The target was a pyridoxamine 5'-phosphate oxidase family protein from Flavobacteriales, possibly just one domain of it. The binder was an antibody Fv, with heavy chain HC and light chain LC, each numbered sequentially from its own first residue.

Target sequence: MKLTAEIKDSLSTSVLCWLATSSAENIPNVSPKEIFSYFENDSIIVANIASPQTVRNIKQNKNVCISFIDILKQKGFQLKGTAEVIEKSSSEFSKMENILTS

Starting design: VH: EVQLVESGAEVKKPGSSVKVSCMASGGISATDIISWVRQAPGQGLEWMGGIFPTFDKANYAQKFQGRVTITADASTSTVYMELSSLRSEDTAVYYCARAKKRKPPDGGIGGMDVWGQGTTVTVSS VL: QSALTQPASLSGSPGQSITISCSGSSSYFENPKSLSWYQQHPGKAPKLIIYDASKRPSGVSDRLSGSKSGTTASLTISGLQAEDEADYYCSSSGSNNTVVFGGGTKLTVL

Backbone model:
């Protein structure tokens, strides 16, 4: 699924998004994320800060949902997909970090 | 809300180093950038560098590259600036200041909306 | 020298309007959200008075307004008062989280 211009714009202007994950036992977890960006036309990069359950869930179950809303317009999006954890040891980590810190 | 409290005044000899601290009394949020800005007597503001503590990522103005080191200690909500090989022209007031990180694609940092009280560093023989 | 050029000093009479200019290479002005203005009274830390080229923080008088045109940012102070006597600095933030300041303008109210 490709990210539309409207979705990219909303991601760029949203202060928070909520990342939903579930365990292998289907126990849901939702955590707010402050640092995130779209990546290419089909992906979202999210910094996972102090949320170890999110990492544990994704390693067991890659299915996730990201929700975000423009509070002033009360217009929101729900994006479903699969997630991957990028560790500091990965060759891709610095590229993702640079995108989030630029 | 957040307040930035800097360490006390310093008197240093040429060739030595100084390390100034900046404590965020309300804590450092995930999107905060802490910059160091100095002002020599009668002169303007000069950005030295800053740190994005969430990623432990510092950057420096070219003029200070190699002489300045900016670090953060998350456990104490404190940012440090160390300036080495001090010269008389490094005599200045050193401010820390907070801005919010701007999200891609805009990037960069916002306006510095919180400032420390300033730390006077005097370099004399 | 300063990456952003401001007049070194300006003066005005109470009640007048005055405009402080800030100019430089085009890269500093591509994104208006990178542009800020600071006011500094003697012996005090700078205070943010304009961000995103034209927005005022809470508590800043509506007599202060900012704008951008081409490679020039402008700070206008209307209804000049004695308390406006201060140093004023423009700034621009770069894509790599760098910041440059203008050389500063000493505003005198006569």
């Amino acid at each position: 699924m490709k990210l539309t211009a409207e979705i990219k714009d909303s991601l760029s202007t949203s202060v928070l998004c909520w990342l939903a994950t579930s365990s292998a036992e289907n126990i849901p977890n939702v955590s707010p994320k402050e640092i995130f960006s779209y990546f290419e036309n089909d992906s979202i990069i999210v910094a996972n800060i102090a949320s170890p359950q999110t990492v544990r869930n994704i390693k067991q179950n890659k299915n996730v949902c990201i929700s975000f809303i423009d509070i002033l317009k009360q217009k929101g999006f729900q994006l479903k997909g699969t997630a991957e954890v990028i560790e500091k040891s990965s060759s891709e980590f610095s590229k993702m970090e640079n995108i989030l810190t630029s | 809300e957040v307040q930035l409290v800097e360490s006390g005044a310093e008197v240093k000899k040429p060739g030595s180093s100084v390390k100034v601290s900046c404590m965020a009394s309300g804590g450092i949020s995930a999107t905060d950038i802490i910059s160091w800005v100095r002002q020599a007597p009668g002169q303007g503001l000069e950005w030295m560098g800053g740190i994005f503590p969430t990623f432990d990522k510092a950057n420096y103005a070219q003029k200070f590259q190699g002489r300045v080191t900016i670090t953060a200690d998350a456990s104490t909500s404190t940012v440090y600036m160390e300036l080495s090989s001090l010269r008389s022209e490094d005599t200045a007031v050193y401010y820390c200041a907070r801005a919010k990180k701007r999200k891609p694609p805009d990037g960069g940092i916002g306006g510095m909306d919180v400032w420390g009280q300033g730390t006077t560093v005097t370099v004399s023989s | 020298q300063s990456a952003l050029t401001q007049p070194a000093s300006l003066s005005g009479s109470p009640g007048q309007s005055i405009t402080i200019s800030c100019s430089g290479s085009s890269s500093y002005f591509e994104n208006p959200k990178s542009l800020s203005w600071y006011q500094q009274h003697p012996g005090k830390a700078p205070k943010l008075i304009i961000y995103d080229a034209s927005k005022r923080p809470s508590g800043v008088s509506d007599r202060l307004s900012g704008s951008k045109s081409g490679t020039t940012a402008s700070l206008t102070i209307s209804g000049l008062q004695a308390e406006d006597e201060a140093d004023y600095y423009c700034s621009s933030s770069g894509s790599n989280n760098t910041v440059v300041f203008g050389g500063g303008t000493k505003l005198t109210v006569l």

In the starting model, the binder sat over a patch built from several parts of the target: the helix end at Leu11-Thr13 and the loop after it, Ile35 and the strand Phe36-Tyr38, and the helix running from Glu97 to Thr101. Ser102, the last residue of the modelled chain, lay at the center of many contacts. HC did most of the work. In CDR-H2, Phe52 and Phe55 covered Ile35 and Thr101, Thr54 met Ile49, and Lys57 hydrogen-bonded to Asn98 and Thr101. In CDR-H3, Lys101 and Lys103 reached target backbone, while Pro104 rested on Ser37. LC added one hydrogen bond, from the Asn97 side chain to the backbone of Thr101.

Every structure and every outcome below was computed by structure prediction; none was measured at the bench.

### Step 1: HC p.Thr54Val/p.Lys101Arg

The first mutations fell in CDR-H2 and CDR-H3. HC Thr54 lay against target Ile49. HC Lys101 touched Thr101 and Ser102, and its side chain hydrogen-bonded to the backbone of Ser102.

The pair far underperformed the starting design in silico, so that design remained the baseline. The model gave no trustworthy placement for the variant, leaving no new contacts to read. Arginine keeps lysine's positive charge but is bulkier, so the fit around Ser102 may have suffered; valine's share of the loss is unknown.

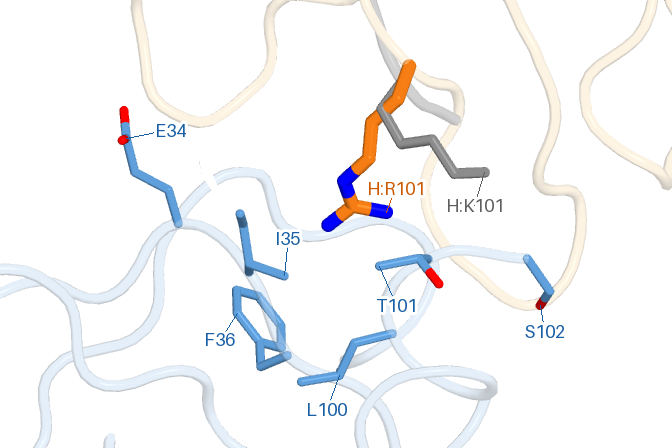
Close-up of HC p.Lys101Arg near target Glu34, Ile35, Phe36, Leu100, Thr101 and Ser102, with the old side chain in gray, the new one in orange and the target's residues in blue. Each close-up shows one of several predicted models, with close polar atoms joined by dashes; the text follows the consensus of the predictions, so the two can differ.

### Step 2: HC p.Gly107Asp/LC p.Ser95Lys

HC Gly107, in CDR-H3, and LC Ser95, in CDR-L3, each made only slight contact with target Ser102.

In silico, this double mutant outperformed the baseline and replaced it. HC Asp107 now hydrogen-bonded to Ser102 and lay against it, whereas LC Lys95 still only grazed that residue. Nearby, HC Pro104 met Leu100, HC Pro105 met Tyr38, and LC Asn96 formed a backbone-to-backbone hydrogen bond with Ser102. HC Lys101 lost its packing against Ser102. The likely gain was a polar, charged side chain where glycine had none, although the two mutations were never separated.

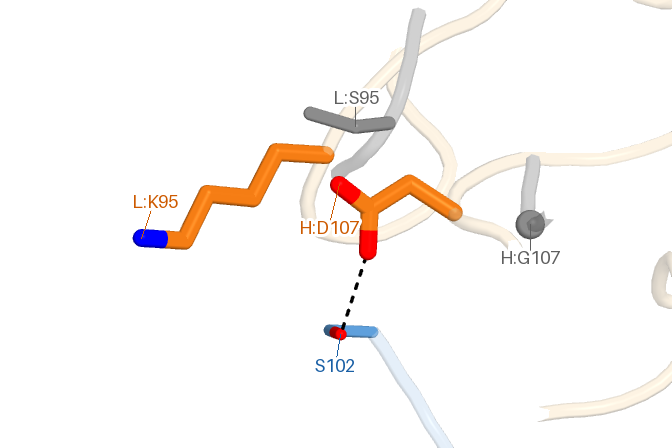
Close-up of HC p.Gly107Asp and LC p.Ser95Lys beside target Ser102.

### Step 3: HC p.Ala30Val/p.Phe55Trp

HC Ala30, in CDR-H1, lightly touched target Glu34, Ile35 and Ile49. HC Phe55, in CDR-H2, was far more engaged, covering Ile35, Ala47, Glu97, Leu100 and Thr101.

The result was a large drop: the variant far underperformed the baseline in silico, and the step 2 design was kept. No reliable pose came back. Both replacements are larger than the originals, so crowding is a reasonable inference, but the contacts cannot show which one caused it.

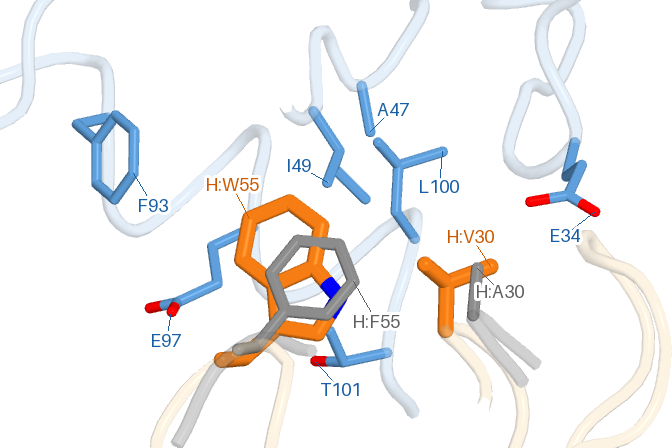
Close-up of HC p.Phe55Trp and p.Ala30Val near target Glu34, Ala47, Ile49, Phe93, Glu97, Leu100 and Thr101.

### Step 4: HC p.Phe55Tyr/p.Pro105Ser

Phe55 changed again, this time to tyrosine, which keeps the ring and adds a hydroxyl. It had the same five target neighbors as in step 3. The second mutation replaced HC Pro105, a CDR-H3 residue resting on target Tyr38, with a small polar serine.

Again the variant far underperformed in silico, and the baseline stood. With no dependable pose, the cause stays open. One possibility is that the hydroxyl suits a largely nonpolar pocket poorly; another is that losing proline loosened the loop.

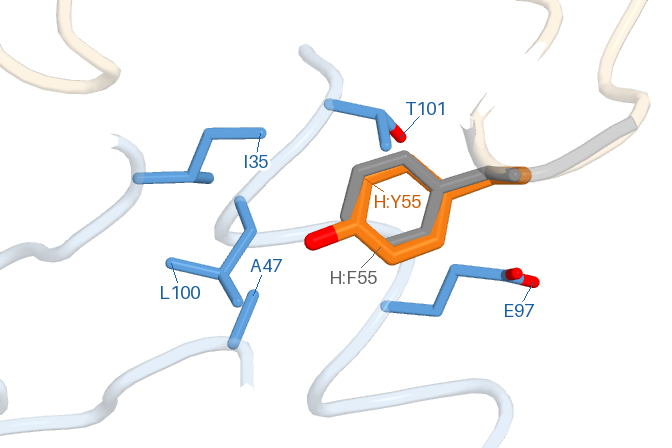
Close-up of HC p.Phe55Tyr near target Ile35, Ala47, Glu97, Leu100 and Thr101.

### Step 5: HC p.Thr31Val/p.Lys101Ser

HC Thr31, in CDR-H1, sat against target Ile35. HC Lys101 lay on Thr101, and its side chain hydrogen-bonded to the backbone of Ser102.

Compared with the baseline, this pair far underperformed in silico and was not carried forward. The model could not place it confidently. Serine is much shorter than lysine and has no charge, so it probably could not span the same distance to Ser102. Valine is close to threonine in size but lacks its hydroxyl, and its effect cannot be isolated.

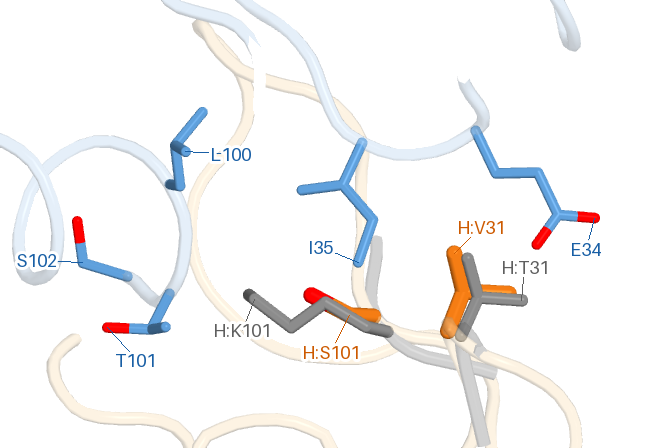
Close-up of HC p.Thr31Val and p.Lys101Ser near target Glu34, Ile35, Leu100, Thr101 and Ser102.

### Step 6: HC p.Phe52Tyr/LC p.Asn97Thr

HC Phe52, in CDR-H2, touched target Ile35 and Thr101. LC Asn97, in CDR-L3, used its side chain to hydrogen-bond to the backbone of Thr101.

This combination outperformed the baseline in silico and became the new one. HC Tyr52 kept Thr101 but gave up Ile35. LC Thr97 exchanged the old side-chain bond for a backbone-to-backbone hydrogen bond with Ser102. LC Asn96 gained a further hydrogen bond from its own backbone to Ser102, and HC Lys101 packed against Ser102 once more. The improvement may reflect this denser bonding around Ser102, though neither mutation can claim it alone.

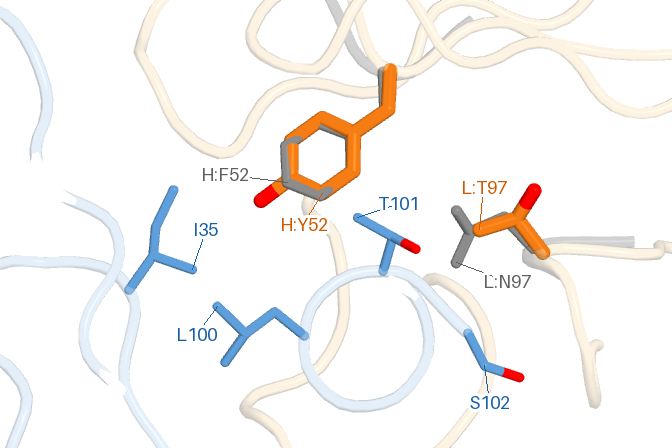
Close-up of HC p.Phe52Tyr and LC p.Asn97Thr near target Ile35, Leu100, Thr101 and Ser102.

### Step 7: LC p.Asn96Asp/p.Thr97Ile

Both mutations fell in CDR-L3, where LC Asn96 and Thr97 held target Ser102 through backbone hydrogen bonds.

The variant underperformed the baseline in silico, so the step 6 design stayed in place. LC Asp96 kept its backbone-to-backbone bond with Ser102 but lost the additional one from its backbone. LC Ile97 lost its bond entirely and only brushed Thr101 and Ser102. Fewer hydrogen bonds to Ser102 is the likeliest reason, and it implicates both positions without separating them.

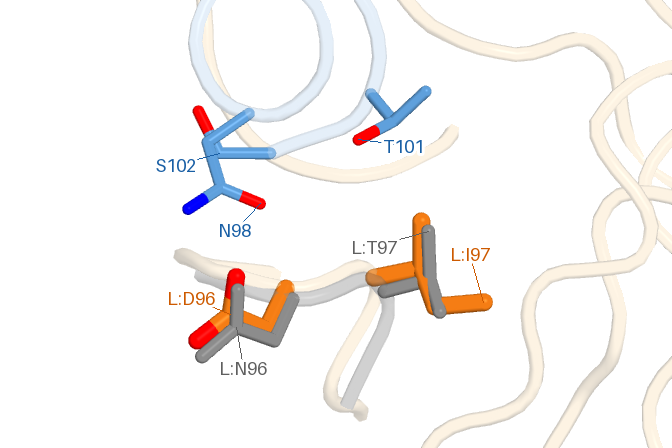
Close-up of LC p.Asn96Asp and p.Thr97Ile near target Asn98, Thr101 and Ser102.

### Step 8: HC p.Ala30Pro/p.Gly108Glu

HC Ala30 made light contact with target Glu34 and Ile35. HC Gly108, in CDR-H3, formed a backbone-to-backbone hydrogen bond with Ser102.

In silico the pair fell far short of the baseline, which was retained. No confident placement emerged. Proline restricts the backbone, and glutamate puts a large charged side chain where glycine had none; either could have disturbed its loop, and the result does not say which did.

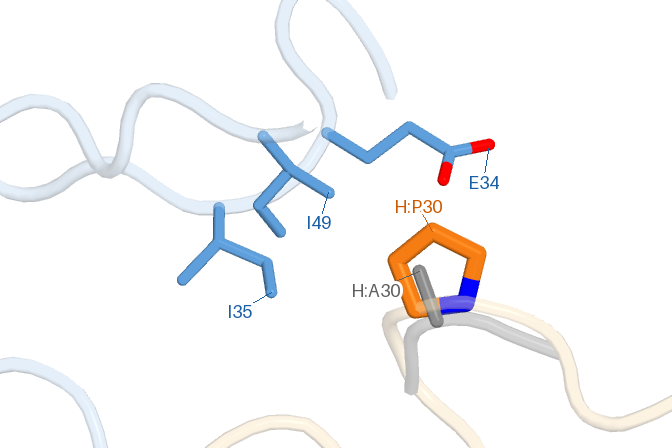
Close-up of HC p.Ala30Pro near target Glu34, Ile35 and Ile49.

### Step 9: HC p.Thr54Ala/p.Pro104Ala

Here two HC residues were each reduced to alanine. Thr54 lay against target Ile49, and Pro104 against Leu100.

The double mutant underperformed in silico, and the baseline was unchanged. HC Ala104 still met Leu100, but Ala54 hardly reached Ile49. The side chain of HC Lys101 regained a hydrogen bond to the backbone of Ser102, yet LC Asn96 and Thr97 both lost their backbone-to-backbone bonds with that residue. The smaller side chain at position 54 probably weakened the Ile49 contact; the contacts do not explain why the LC bonds went too.

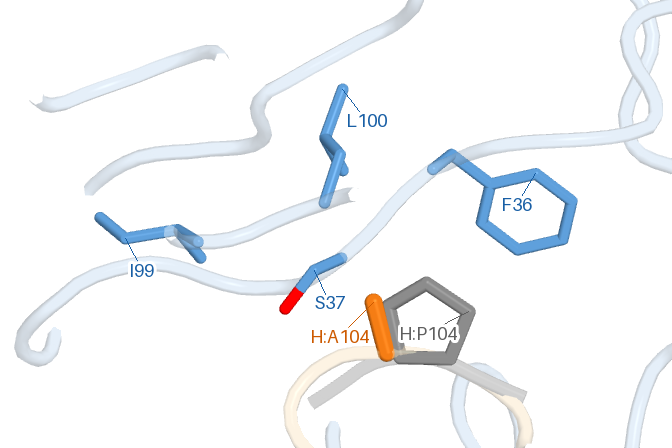
Close-up of HC p.Pro104Ala near target Phe36, Ser37, Ile99 and Leu100.

### Step 10: HC p.Pro105Thr/p.Asp107Thr

Both CDR-H3 residues became threonine. HC Pro105 rested on target Tyr38, while HC Asp107 packed on Ser102 and hydrogen-bonded to it.

This variant far underperformed the baseline in silico and was dropped. Its pose was too uncertain to interpret. Threonine can still form hydrogen bonds but has no negative charge, which may matter at position 107. The loss of proline's rigidity at 105 is an equally open explanation.

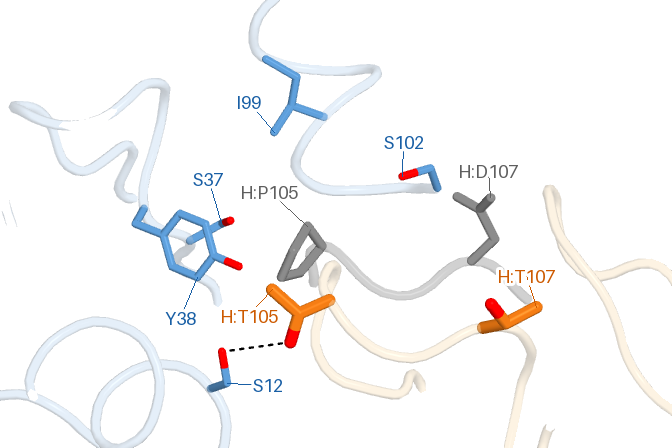
Close-up of HC p.Pro105Thr and p.Asp107Thr near target Ser12, Ser37, Tyr38, Ile99 and Ser102.

### Step 11: HC p.Pro104Ile/p.Asp106Tyr

HC Pro104 met target Leu100, and its CDR-H3 neighbor Asp106 just grazed Ser102. Isoleucine and tyrosine took their places.

Measured against the baseline, the variant far underperformed in silico, so nothing changed. The complex was not placed with confidence. Both new side chains are bulkier than the old ones and may have strained a tightly packed loop, but the two effects cannot be told apart.

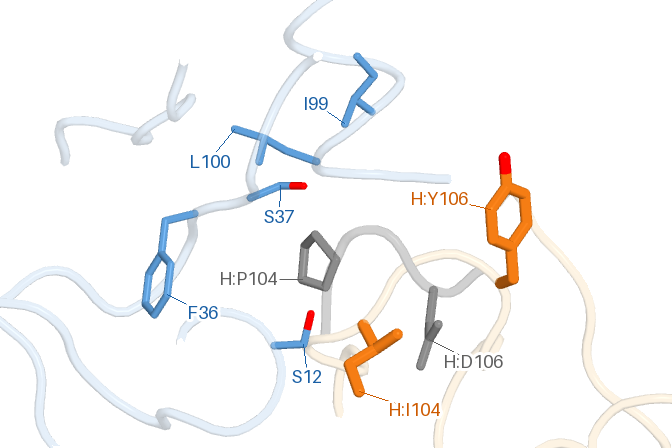
Close-up of HC p.Pro104Ile and p.Asp106Tyr, the variant laid onto the earlier design's pose, near target Ser12, Phe36, Ser37, Ile99 and Leu100.

### Step 12: HC p.Lys57His/p.Lys101Asn

Two HC lysines were replaced. Lys57, in CDR-H2, hydrogen-bonded to target Asn98 and Thr101 and packed on Thr101. Lys101 lay against Thr101 and Ser102.

The outcome was a far weaker in silico showing than the baseline's, and the baseline was kept. No usable pose resulted. Histidine and asparagine are both shorter than lysine, and asparagine is uncharged, so reduced reach is a plausible cause at either site.

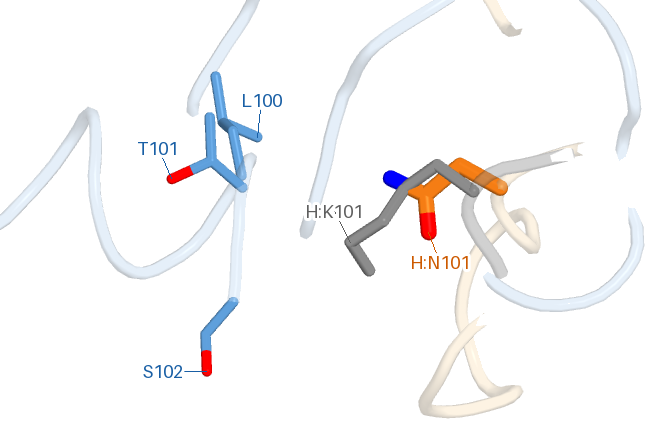
Close-up of HC p.Lys101Asn, the variant laid onto the earlier design's pose, near target Leu100, Thr101 and Ser102.

### Step 13: LC p.Gly94Glu/p.Lys95Tyr

These neighboring CDR-L3 residues made only light contact with target Ser102. Glutamate replaced the glycine, and tyrosine replaced the lysine introduced in step 2.

Despite those modest contacts, the pair far underperformed the baseline in silico and was set aside. The model offered no reliable arrangement. The old contacts do not account for so large a loss; added bulk in the loop that holds Ser102 is only a guess.

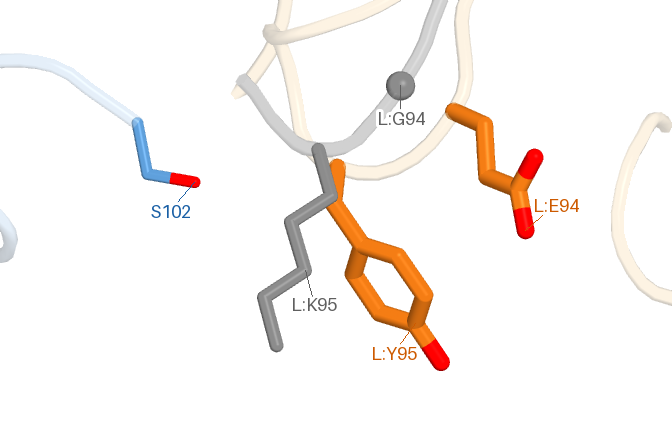
Close-up of LC p.Lys95Tyr and p.Gly94Glu, the variant laid onto the earlier design's pose, near target Ser102.

### Step 14: HC p.Lys57Leu/LC p.Thr97Asp

HC Lys57 again had its hydrogen bonds to target Asn98 and Thr101 at stake. LC Thr97 held Ser102 through a backbone-to-backbone hydrogen bond.

The variant far underperformed in silico, leaving the baseline in place, and its pose could not be trusted. Leucine cannot form side-chain hydrogen bonds, so those made by Lys57 would have been lost. Aspartate's added charge at LC position 97 may also have hurt.

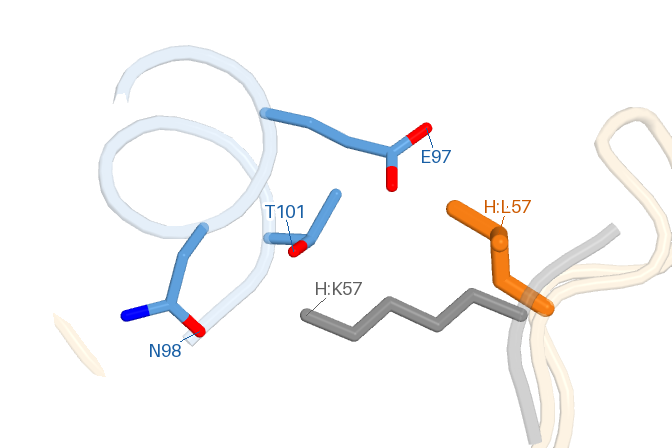
Close-up of HC p.Lys57Leu, the variant laid onto the earlier design's pose, near target Glu97, Asn98 and Thr101.

### Step 15: HC p.Pro104Leu/LC p.Asn96His

HC Pro104 sat on target Leu100. LC Asn96 made two kinds of hydrogen bond to Ser102, both through its backbone.

With leucine and histidine in these positions, the design far underperformed the baseline in silico and was not adopted. No firm pose was available. Leucine is greasy enough for Leu100 but larger and more flexible than proline, so shape may matter more here than greasiness. Histidine's bulk is another candidate.

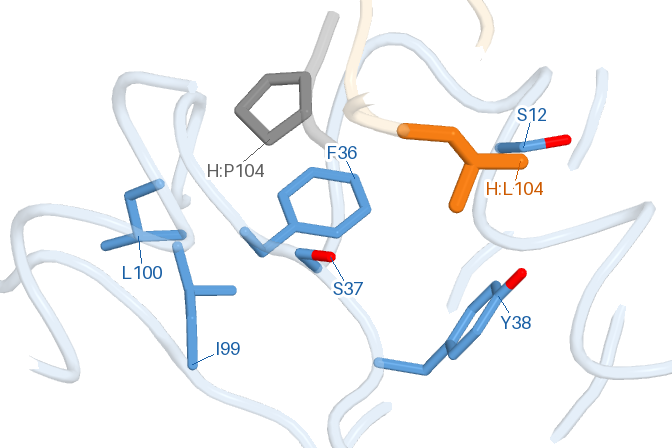
Close-up of HC p.Pro104Leu near target Ser12, Phe36, Ser37, Tyr38, Ile99 and Leu100.

### Step 16: HC p.Phe55Tyr/p.Asp107Tyr

HC Phe55 covered target Ile35, Ala47, Glu97 and Thr101. HC Asp107 packed on Ser102 and hydrogen-bonded to it. Both became tyrosine.

The variant far underperformed the baseline in silico, although this time its contacts could be read. HC Tyr55 kept Ile35, Glu97 and Thr101 but lost Ala47. HC Tyr107 still packed on Ser102 without the hydrogen bond. LC Asn96 lost its additional backbone bond to Ser102, and LC Thr97 lost its backbone-to-backbone one. The weakened polar network at Ser102 is the likeliest reason, with an unknown contribution from position 55.

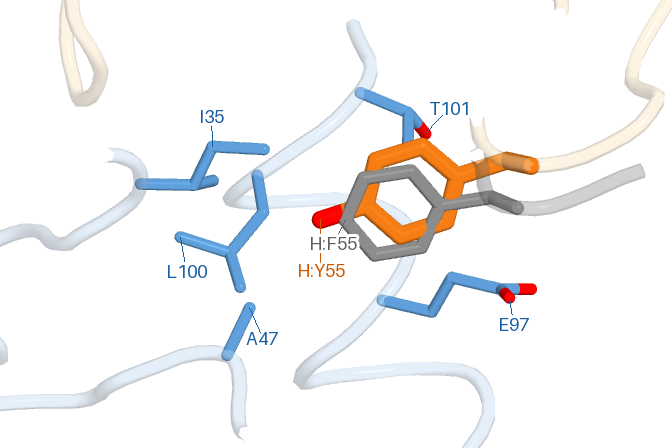
Close-up of HC p.Phe55Tyr near target Ile35, Ala47, Glu97, Leu100 and Thr101.

### The best design and what this target wants

The best design overall was the step 6 baseline, carrying HC p.Phe52Tyr/p.Gly107Asp and LC p.Ser95Lys/p.Asn97Thr. It far outperformed the starting design in silico, with moderate confidence in its predicted interface.

Final design: VH: EVQLVESGAEVKKPGSSVKVSCMASGGISATDIISWVRQAPGQGLEWMGGIYPTFDKANYAQKFQGRVTITADASTSTVYMELSSLRSEDTAVYYCARAKKRKPPDDGIGGMDVWGQGTTVTVSS VL: QSALTQPASLSGSPGQSITISCSGSSSYFENPKSLSWYQQHPGKAPKLIIYDASKRPSGVSDRLSGSKSGTTASLTISGLQAEDEADYYCSSSGKNTTVVFGGGTKLTVL

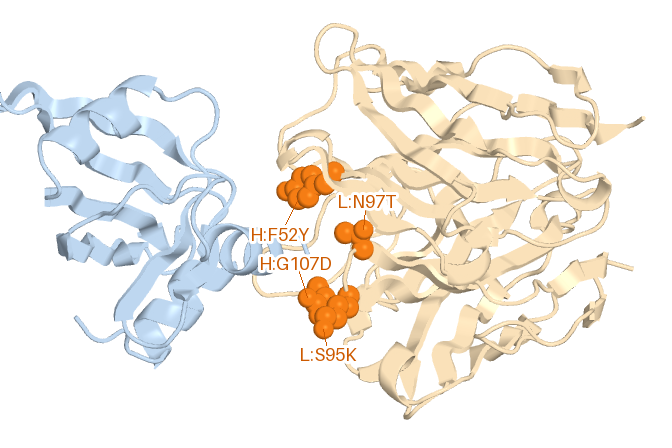
The whole final complex, with the target in pale blue, the binder in pale orange and the side chains that differ from the start shown as orange spheres.

The predictions favor a binder that gathers hydrogen bonds around target Ser102. HC Asp107 supplies one with its side chain, while HC Gly108, LC Asn96 and LC Thr97 contribute through their backbones. At HC 107, aspartate was preferred to glycine, threonine and tyrosine, always alongside another mutation. At LC 97, threonine was favored over asparagine, isoleucine and aspartate, with the same caveat. Because Ser102 ends the modelled chain, this network deserves a fresh look if the natural protein continues beyond it.

Beside that network, the predictions favor long, positively charged lysines at HC 57 and 101. Histidine and leucine fared badly at 57, as did arginine, serine and asparagine at 101, so charge alone does not seem sufficient.

Over Ile35, Ala47 and the Glu97-Thr101 helix, phenylalanine is the favored residue at HC 55; tryptophan and tyrosine both came with large losses. HC 52 is different: tyrosine was accepted there in a winning pair. Threonine at HC 54 appears to suit Ile49 better than alanine or valine.

In CDR-H3, the predictions favor keeping the prolines that face Leu100 and Tyr38. Alanine at HC 104 came with a smaller loss than isoleucine or leucine, and serine and threonine at HC 105 both accompanied large ones. Bulk or charge at HC Gly108 and LC Gly94 also looks risky, as do changes at HC Ala30 and Thr31. Since every step changed two residues, each of these preferences is best confirmed with single mutations.